The target was an antibiotic biosynthesis monooxygenase from an unclassified Aureimonas.

Target sequence: MSDKVFVFAQVIPHEGKADALREALQALVAHTRTEAGFIQYDLHESTEKPDHFAFYEVWADQAALDAHAGSNFMKAHSTRTAEWVQSVSIKTYCKI

Starting nanobody, numbered sequentially along the chain: EVQLVESGGGLVQAGGSLRLSCVASGITFFNDFHAWYRQPPGNERDWVATILRRYTAYADSVKGRFTVSRDNAKNTLYLQMNSLEPEDTATYYCWDGDGGIWGQGTLVTVSS

All structures and changes in binding described here were predicted, not measured.

The first candidate carried L52G, R54K and Y55G in the binder's CDR2. L52 had rested against the target's E23, Q26 and A27, R54 had grazed E23, and Y55 had covered A24, A27 and R80. When these mutations were introduced, the predicted complex was weaker. It could not be modelled reliably, perhaps because two glycines removed nonpolar surface and loosened the loop with nothing to compensate.

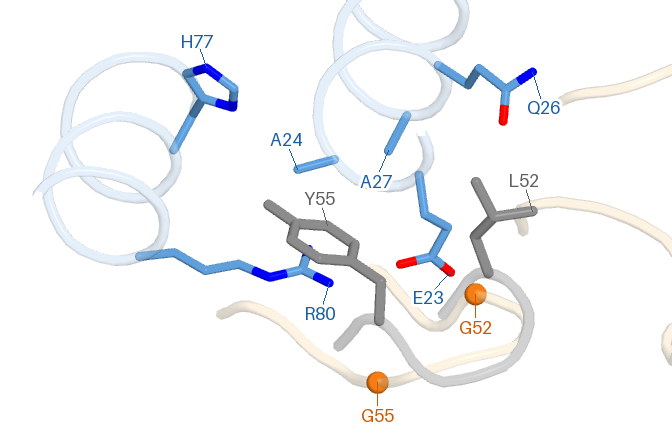
Y55G and L52G near the target's E23, A24, A27 and R80, with old side chains gray, new ones orange and target residues blue. Each close-up shows one of several predicted models, with close polar atoms joined by dashes; the text follows the consensus of the predictions, so the two can differ.

R54H, Y55K and T56E changed the same loop, including T56, whose backbone had hydrogen-bonded to the target's R80. Their predicted effect was to lower affinity sharply. No dependable structure emerged. A lysine at 55 may have suited neither the target's alanines nor the positive R80, though its effect was not isolated.

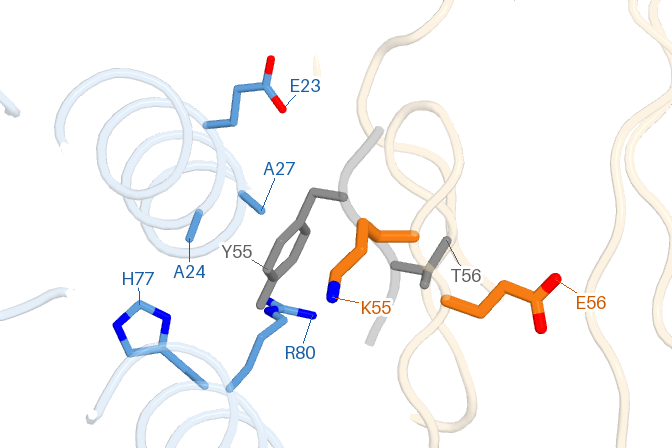
Y55K and T56E near the target's E23, A24, A27 and R80.

Next came F33W, R53G and Y55D. F33, in CDR1, had lain on the target's A27 and A30, R53 had formed a salt bridge with E23, and Y55 had shielded A24 and A27. With these applied, predicted binding was greatly reduced. The binder's placement was uncertain, but trading a positive residue for a negative one near the target's E23 was a plausible cost.

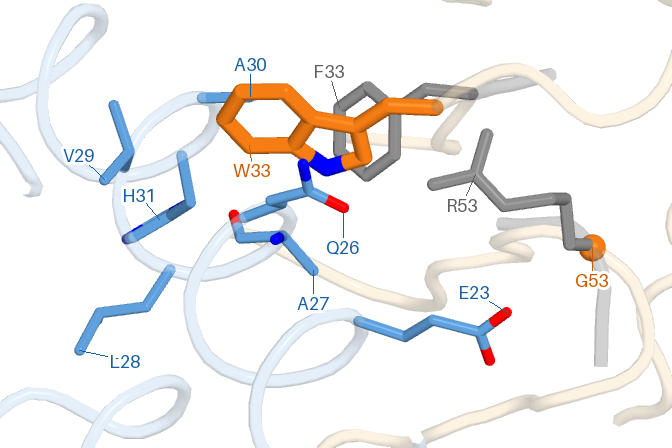
F33W and R53G, laid onto the parent's pose, near the target's E23, A27 and A30.

T50I, L52I and R54P replaced a threonine that had brushed the target's A27 and F73, the leucine on Q26 and A27, and the arginine at the edge of E23. In this variant, the modelled association was much weaker than in the parent sequence, still the starting design. No trustworthy arrangement was found. Two branched isoleucines and a proline may have distorted CDR2.

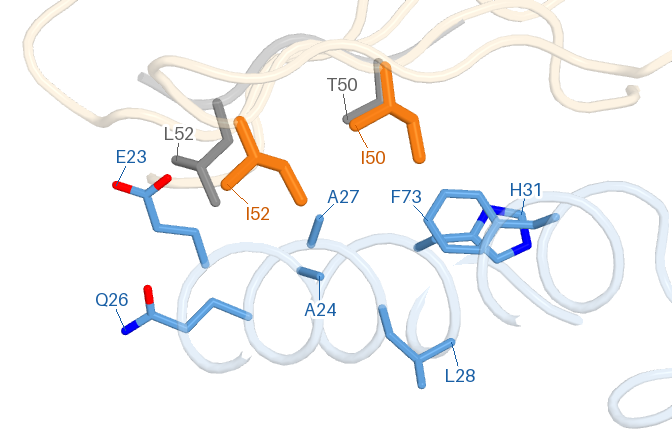
L52I and T50I, laid onto the parent's pose, near the target's Q26, A27 and F73.

R54Y and Y58T altered CDR2 residues that had only skimmed the target's E23 and A76, respectively. With both made, the binder was expected to bind far worse. The model did not settle on a clear complex, and such faint original contacts did not explain the loss.

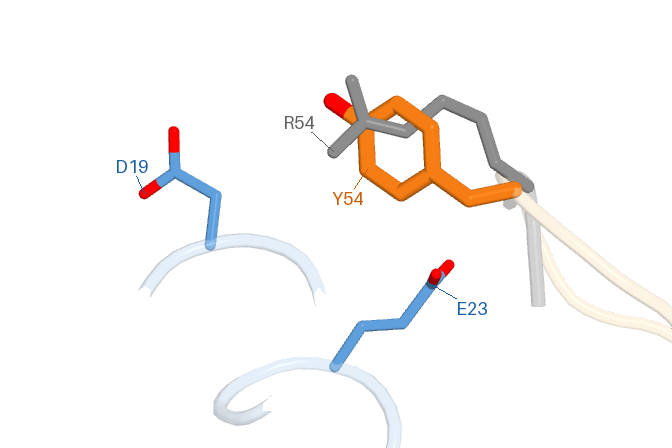
R54Y near the target's D19 and E23.

Another candidate combined T50L, T56Y and Y58V. T50 and Y58 had lightly touched the target, at A27, F73 and A76, while T56 had held the backbone bond to R80. Once these were made, the predicted grip was looser than the parent's. L50 pressed on the target's F73, but Y56 made no lasting contact and the binder's framework W47 came off the target's H31. The larger residue at 50 may have nudged the binder out of place.

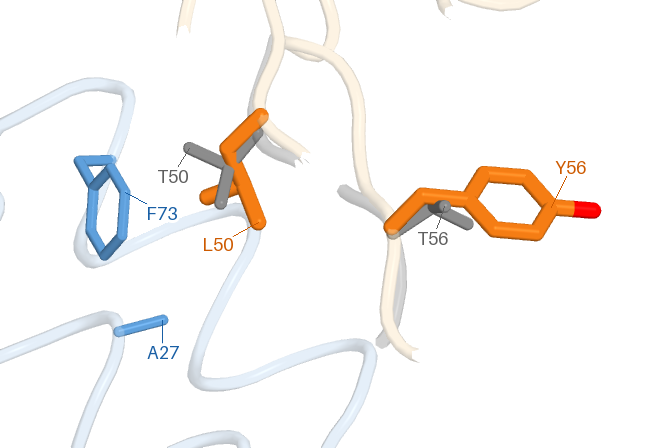
T50L and T56Y, shown with the target's A27 and F73.

G97A and G100R gave side chains to two CDR3 glycines that had made no consistent contact with the target. When they were introduced, the computed complex was tighter, and this candidate became the parent sequence. A97 just reached the target's A30, and R100 its F38. The binder's F33 gained the target's H31, while W95 lost A30. With new contacts so light, a stiffer loop may have been the real benefit.

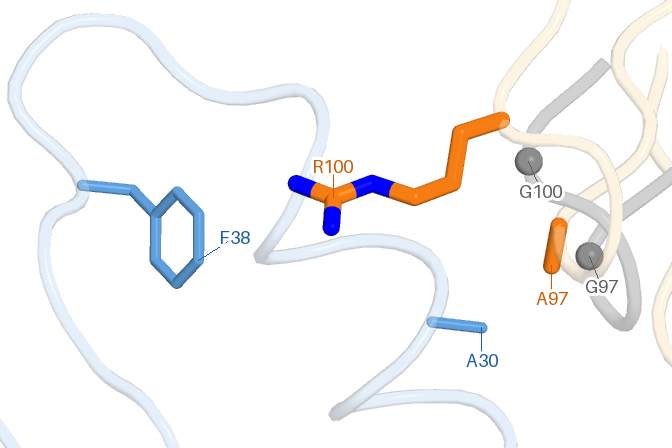
G97A and G100R near the target's A30 and F38.

F33W, R53Y and Y55H followed. In the new parent, F33 had covered the target's A27, A30 and H31, R53 had bonded to E23 and Q26, and Y55 had spanned E23, A24, A27 and R80. The predicted result was a steep fall in affinity. No reliable binding geometry was obtained. Tyrosine could not supply the charge of R53, and tryptophan may have been too large for position 33.

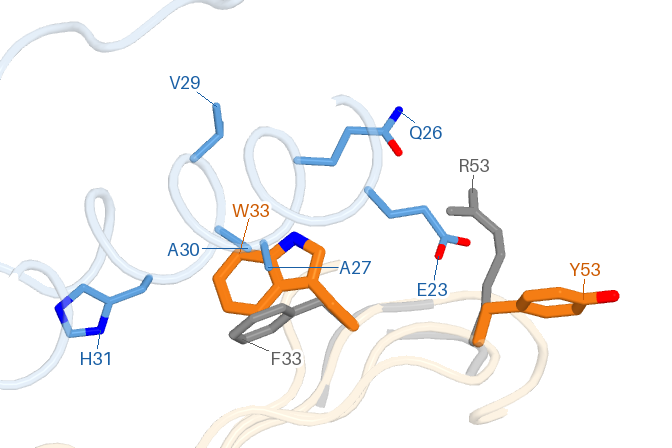
F33W and R53Y, laid onto the parent's pose, near the target's E23, Q26, A30 and H31.

F33Y, T50S and T56Y changed the ring over the target's A27, A30 and H31, the threonine beside F73, and the residue bonded to R80. With these applied, predicted binding was enhanced, and all three were carried forward. Y33 kept the phenylalanine's contacts, S50 stayed just within reach of F73, and the binder's Y55 gained the target's W84. Y56 preserved the backbone bond this time, suggesting that its earlier loss had depended on the accompanying mutations. No single change could be credited.

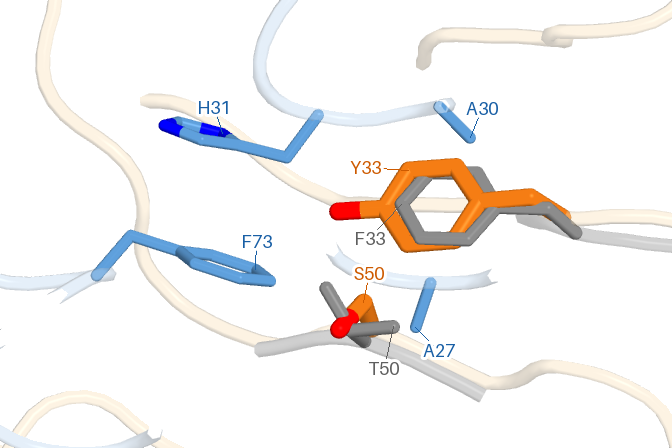
F33Y and T50S near the target's A27, A30, H31 and F73.

Y33F and L52G restored the original ring at 33 and removed the leucine that had sat on the target's Q26 and A27. In this variant, the modelled association was about as strong as in the parent sequence, which was retained. F33 shifted toward the target's E23 and Q26 and away from H31. R53 lost its salt bridge and its bond to Q26, but the backbones of R53 and R54 now hydrogen-bonded to E23. The ring and backbone apparently made up for the missing leucine.

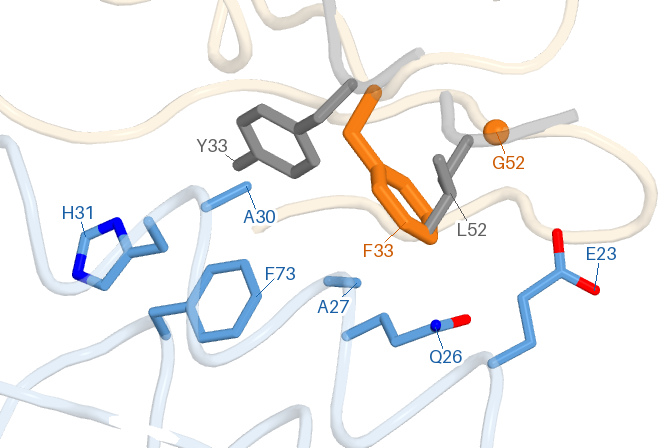
Y33F and L52G near the target's E23, Q26, A27 and H31.

Y55Q, Y58M and A97I came next. Y55 had stretched across the target's E23, A24, A27, R80 and W84, whereas Y58 and A97 had only brushed A76 and A30. With these made, the binder was expected to bind much worse. Q55 hydrogen-bonded to the target's E23, R80 and A20 backbone, and I97 leaned on A30, but Y56 lost its bond to R80. The added polar bonds probably did not repay leaving A24 and A27 without a ring over them.

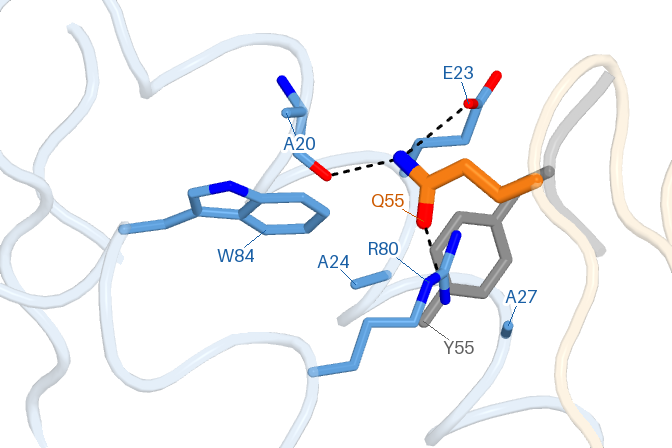
Y55Q near the target's A20, E23, A24, A27, R80 and W84.

R54K, Y55N and A57F replaced that same tyrosine, an arginine that by now had no stable contact, and an alanine that had grazed the target's R80. Once they were made, the predicted grip was tighter, and this became the parent sequence. K54 stayed clear of the target, N55 hydrogen-bonded to its E23, and F57 settled onto A24, A27 and R80. The phenylalanine seemed to take over the tyrosine's job, which would explain why Y55 could be spared here but not in earlier candidates.

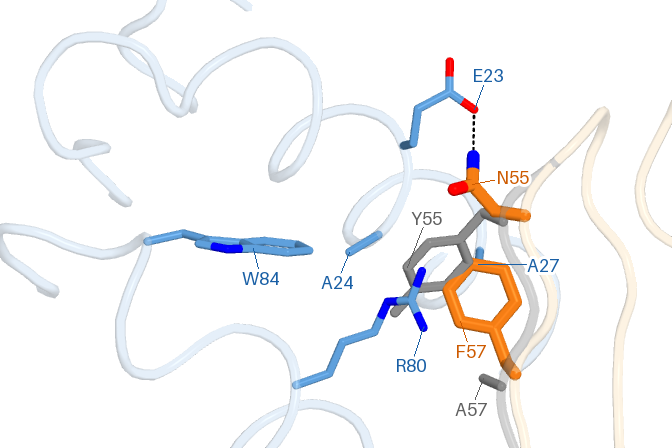
Y55N and A57F near the target's E23, A24, A27 and R80.

N55D, F57Q and W95Q altered the new hydrogen bond to the target's E23, the new ring, and a CDR3 tryptophan that had rested on T34. When they were introduced, the computed complex was far weaker. D55 formed a salt bridge with the target's R80, and Q95 still met T34, but Q57 left A24 and A27 for F73. The binder's Y33 lost A27 and gained a hydrogen bond to the target's H31, while framework Y37 lost H31 altogether. Replacing two aromatic residues likely cost more than the salt bridge returned.

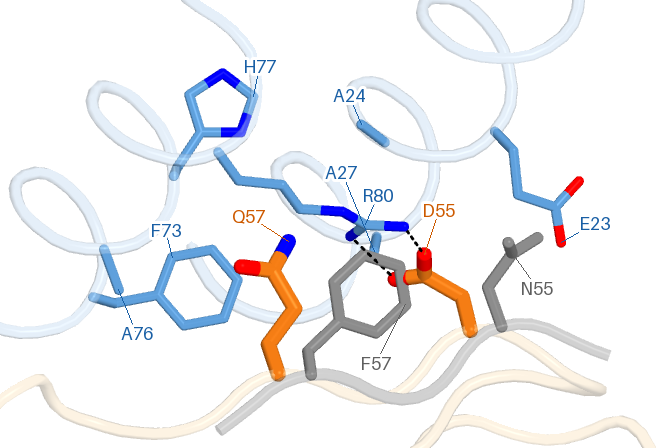
F57Q and N55D near the target's E23, A24, A27, F73 and R80.

The next candidate carried Y33S, R53N and F57M. Y33 and F57 had together covered the target's A24, A27, A30, H31 and R80, and R53 had engaged E23 and Q26. The predicted effect was a large drop in affinity. S33 scarcely reached A30, N53 kept only a hydrogen bond to E23, and M57 moved toward the target's F73, A76 and H77. Exposed alanines and the lost charge pair were the likely causes.

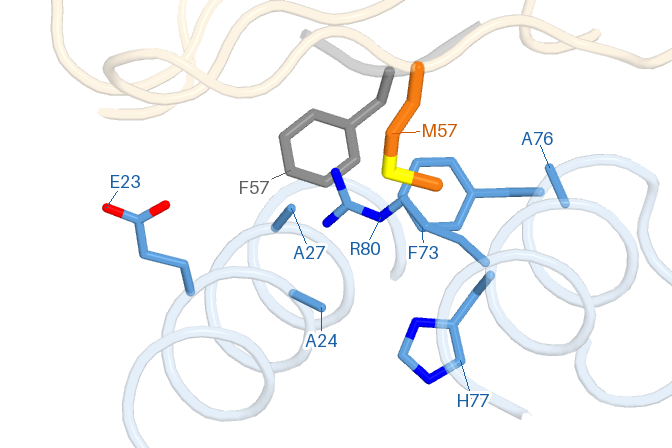
F57M near the target's A24, A27, F73, A76, H77 and R80.

R53V, Y56F and F57Y changed the binder residues that had paired with the target's E23, bonded to R80, and covered A24 and A27. With these applied, predicted binding was strongly reduced. V53 lost touch with the target, F56 only skimmed R80, and Y57 kept A27 and R80 but not A24. Valine could not replace the arginine's polar bonds, though the ring changes may also have contributed.

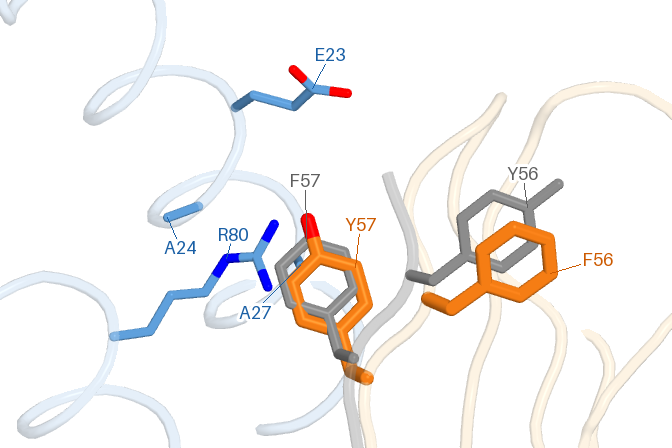
F57Y and Y56F near the target's E23, A24, A27 and R80.

Y33G, S50Y and L52Y removed the ring over the target's A30 and H31 and added rings where serine had brushed F73 and leucine had met Q26 and A27. In this variant, the modelled association was far weaker than in the parent sequence. The complex was too uncertain to read. The glycine may have left a hollow while the tyrosines crowded the target's helices.

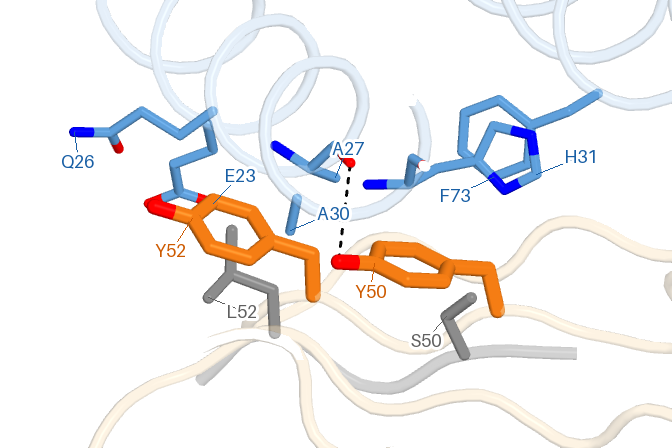
L52Y and S50Y near the target's Q26, A27 and F73.

Y33T, F57Y and W95L changed three aromatic residues, which had lain on the target's A27, A30 and H31, on A24, A27 and R80, and on T34. With these made, the binder was expected to bind much worse. No convincing structure resulted. Threonine and leucine probably offered too little surface to replace the rings at 33 and 95.

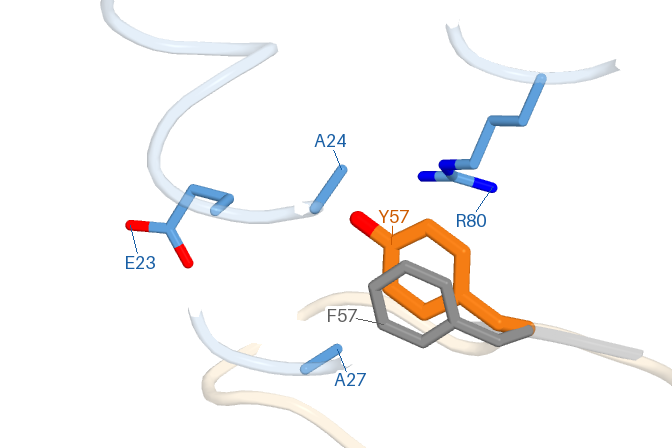
F57Y, laid onto the parent's pose, near the target's A24, A27 and R80.

Y33H, S50Y and Y58D again altered the ring over the target's A30 and H31, along with light contacts at F73 and A76. Once they were made, the predicted grip was far looser than the parent's. Y50 reached the target's A27 and F73, and the binder's L52, F57 and W95 gained contacts. However, H33 left A30 and H31, R53 lost its hydrogen bond to Q26, and Y56 lost its bond to R80. Bulk at 50 may have shifted the interface.

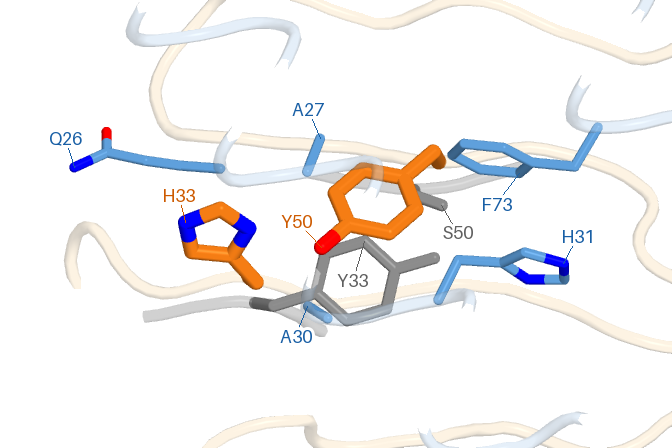
Y33H and S50Y near the target's Q26, A27, A30, H31 and F73.

R53K, Y56W and R100K replaced the arginine bonded to the target's E23 and Q26, the tyrosine whose backbone held R80, and a CDR3 arginine that had no persistent contact in this parent. When they were introduced, the computed complex was weaker. W56 kept the backbone bond and K100 stayed off the target, but K53 merely grazed Q26 and lost E23. Positive charge alone seemed insufficient, perhaps because arginine's longer, forked side chain could bridge both partners.

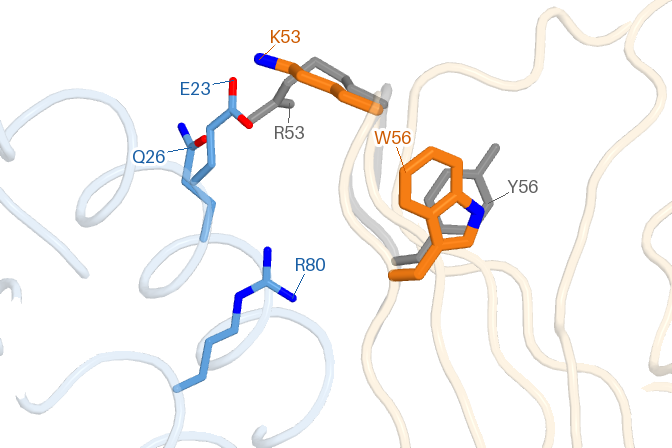
R53K and Y56W near the target's E23, Q26 and R80.

The best design overall was the parent sequence carrying F33Y, T50S, R54K, Y55N, T56Y, A57F, G97A and G100R. Its interface was modelled with confidence, and it was predicted to bind far better than the starting nanobody.

Final sequence: EVQLVESGGGLVQAGGSLRLSCVASGITFFNDYHAWYRQPPGNERDWVASILRKNYFYADSVKGRFTVSRDNAKNTLYLQMNSLEPEDTATYYCWDADGRIWGQGTLVTVSS

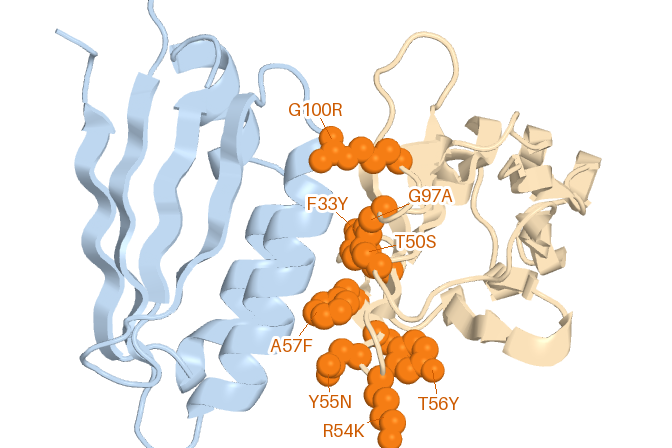
The whole final complex, with the target pale blue, the binder pale orange and side chains that differ from the start as orange spheres.

On this helical, alanine-rich site, the predictions favored aromatic cover with polar bonds around it. Binder position 33 did best with tyrosine or phenylalanine over the target's A27 and A30. The target's A24, A27 and R80 called for another ring, either tyrosine at 55 or, in the best design, phenylalanine at 57 beside an asparagine at 55 bonded to E23. Arginine was preferred at 53 for the target's E23 and Q26, as were a small serine or threonine at 50 and an intact backbone bond from 56 to R80. The binder's L52 covered the target's Q26 and A27, though glycine was tolerated there alongside F33.

The binder's W95 and W102 rested on the target's T34. Its framework Y37 and W47 met the target's H31, with W47 extending to N72, F73 and A76, while D46 bonded to N72 and D60 paired with K75. These framework residues were never mutated, so their importance was inferred from contacts alone.

The predictions argued against bulk at 50, small residues or tryptophan at 33, replacing R53 or W95, and giving up the ring over the target's A24 and A27 in exchange for polar contacts. Because every candidate combined mutations, these preferences were patterns across candidates, and no single mutation's effect was established.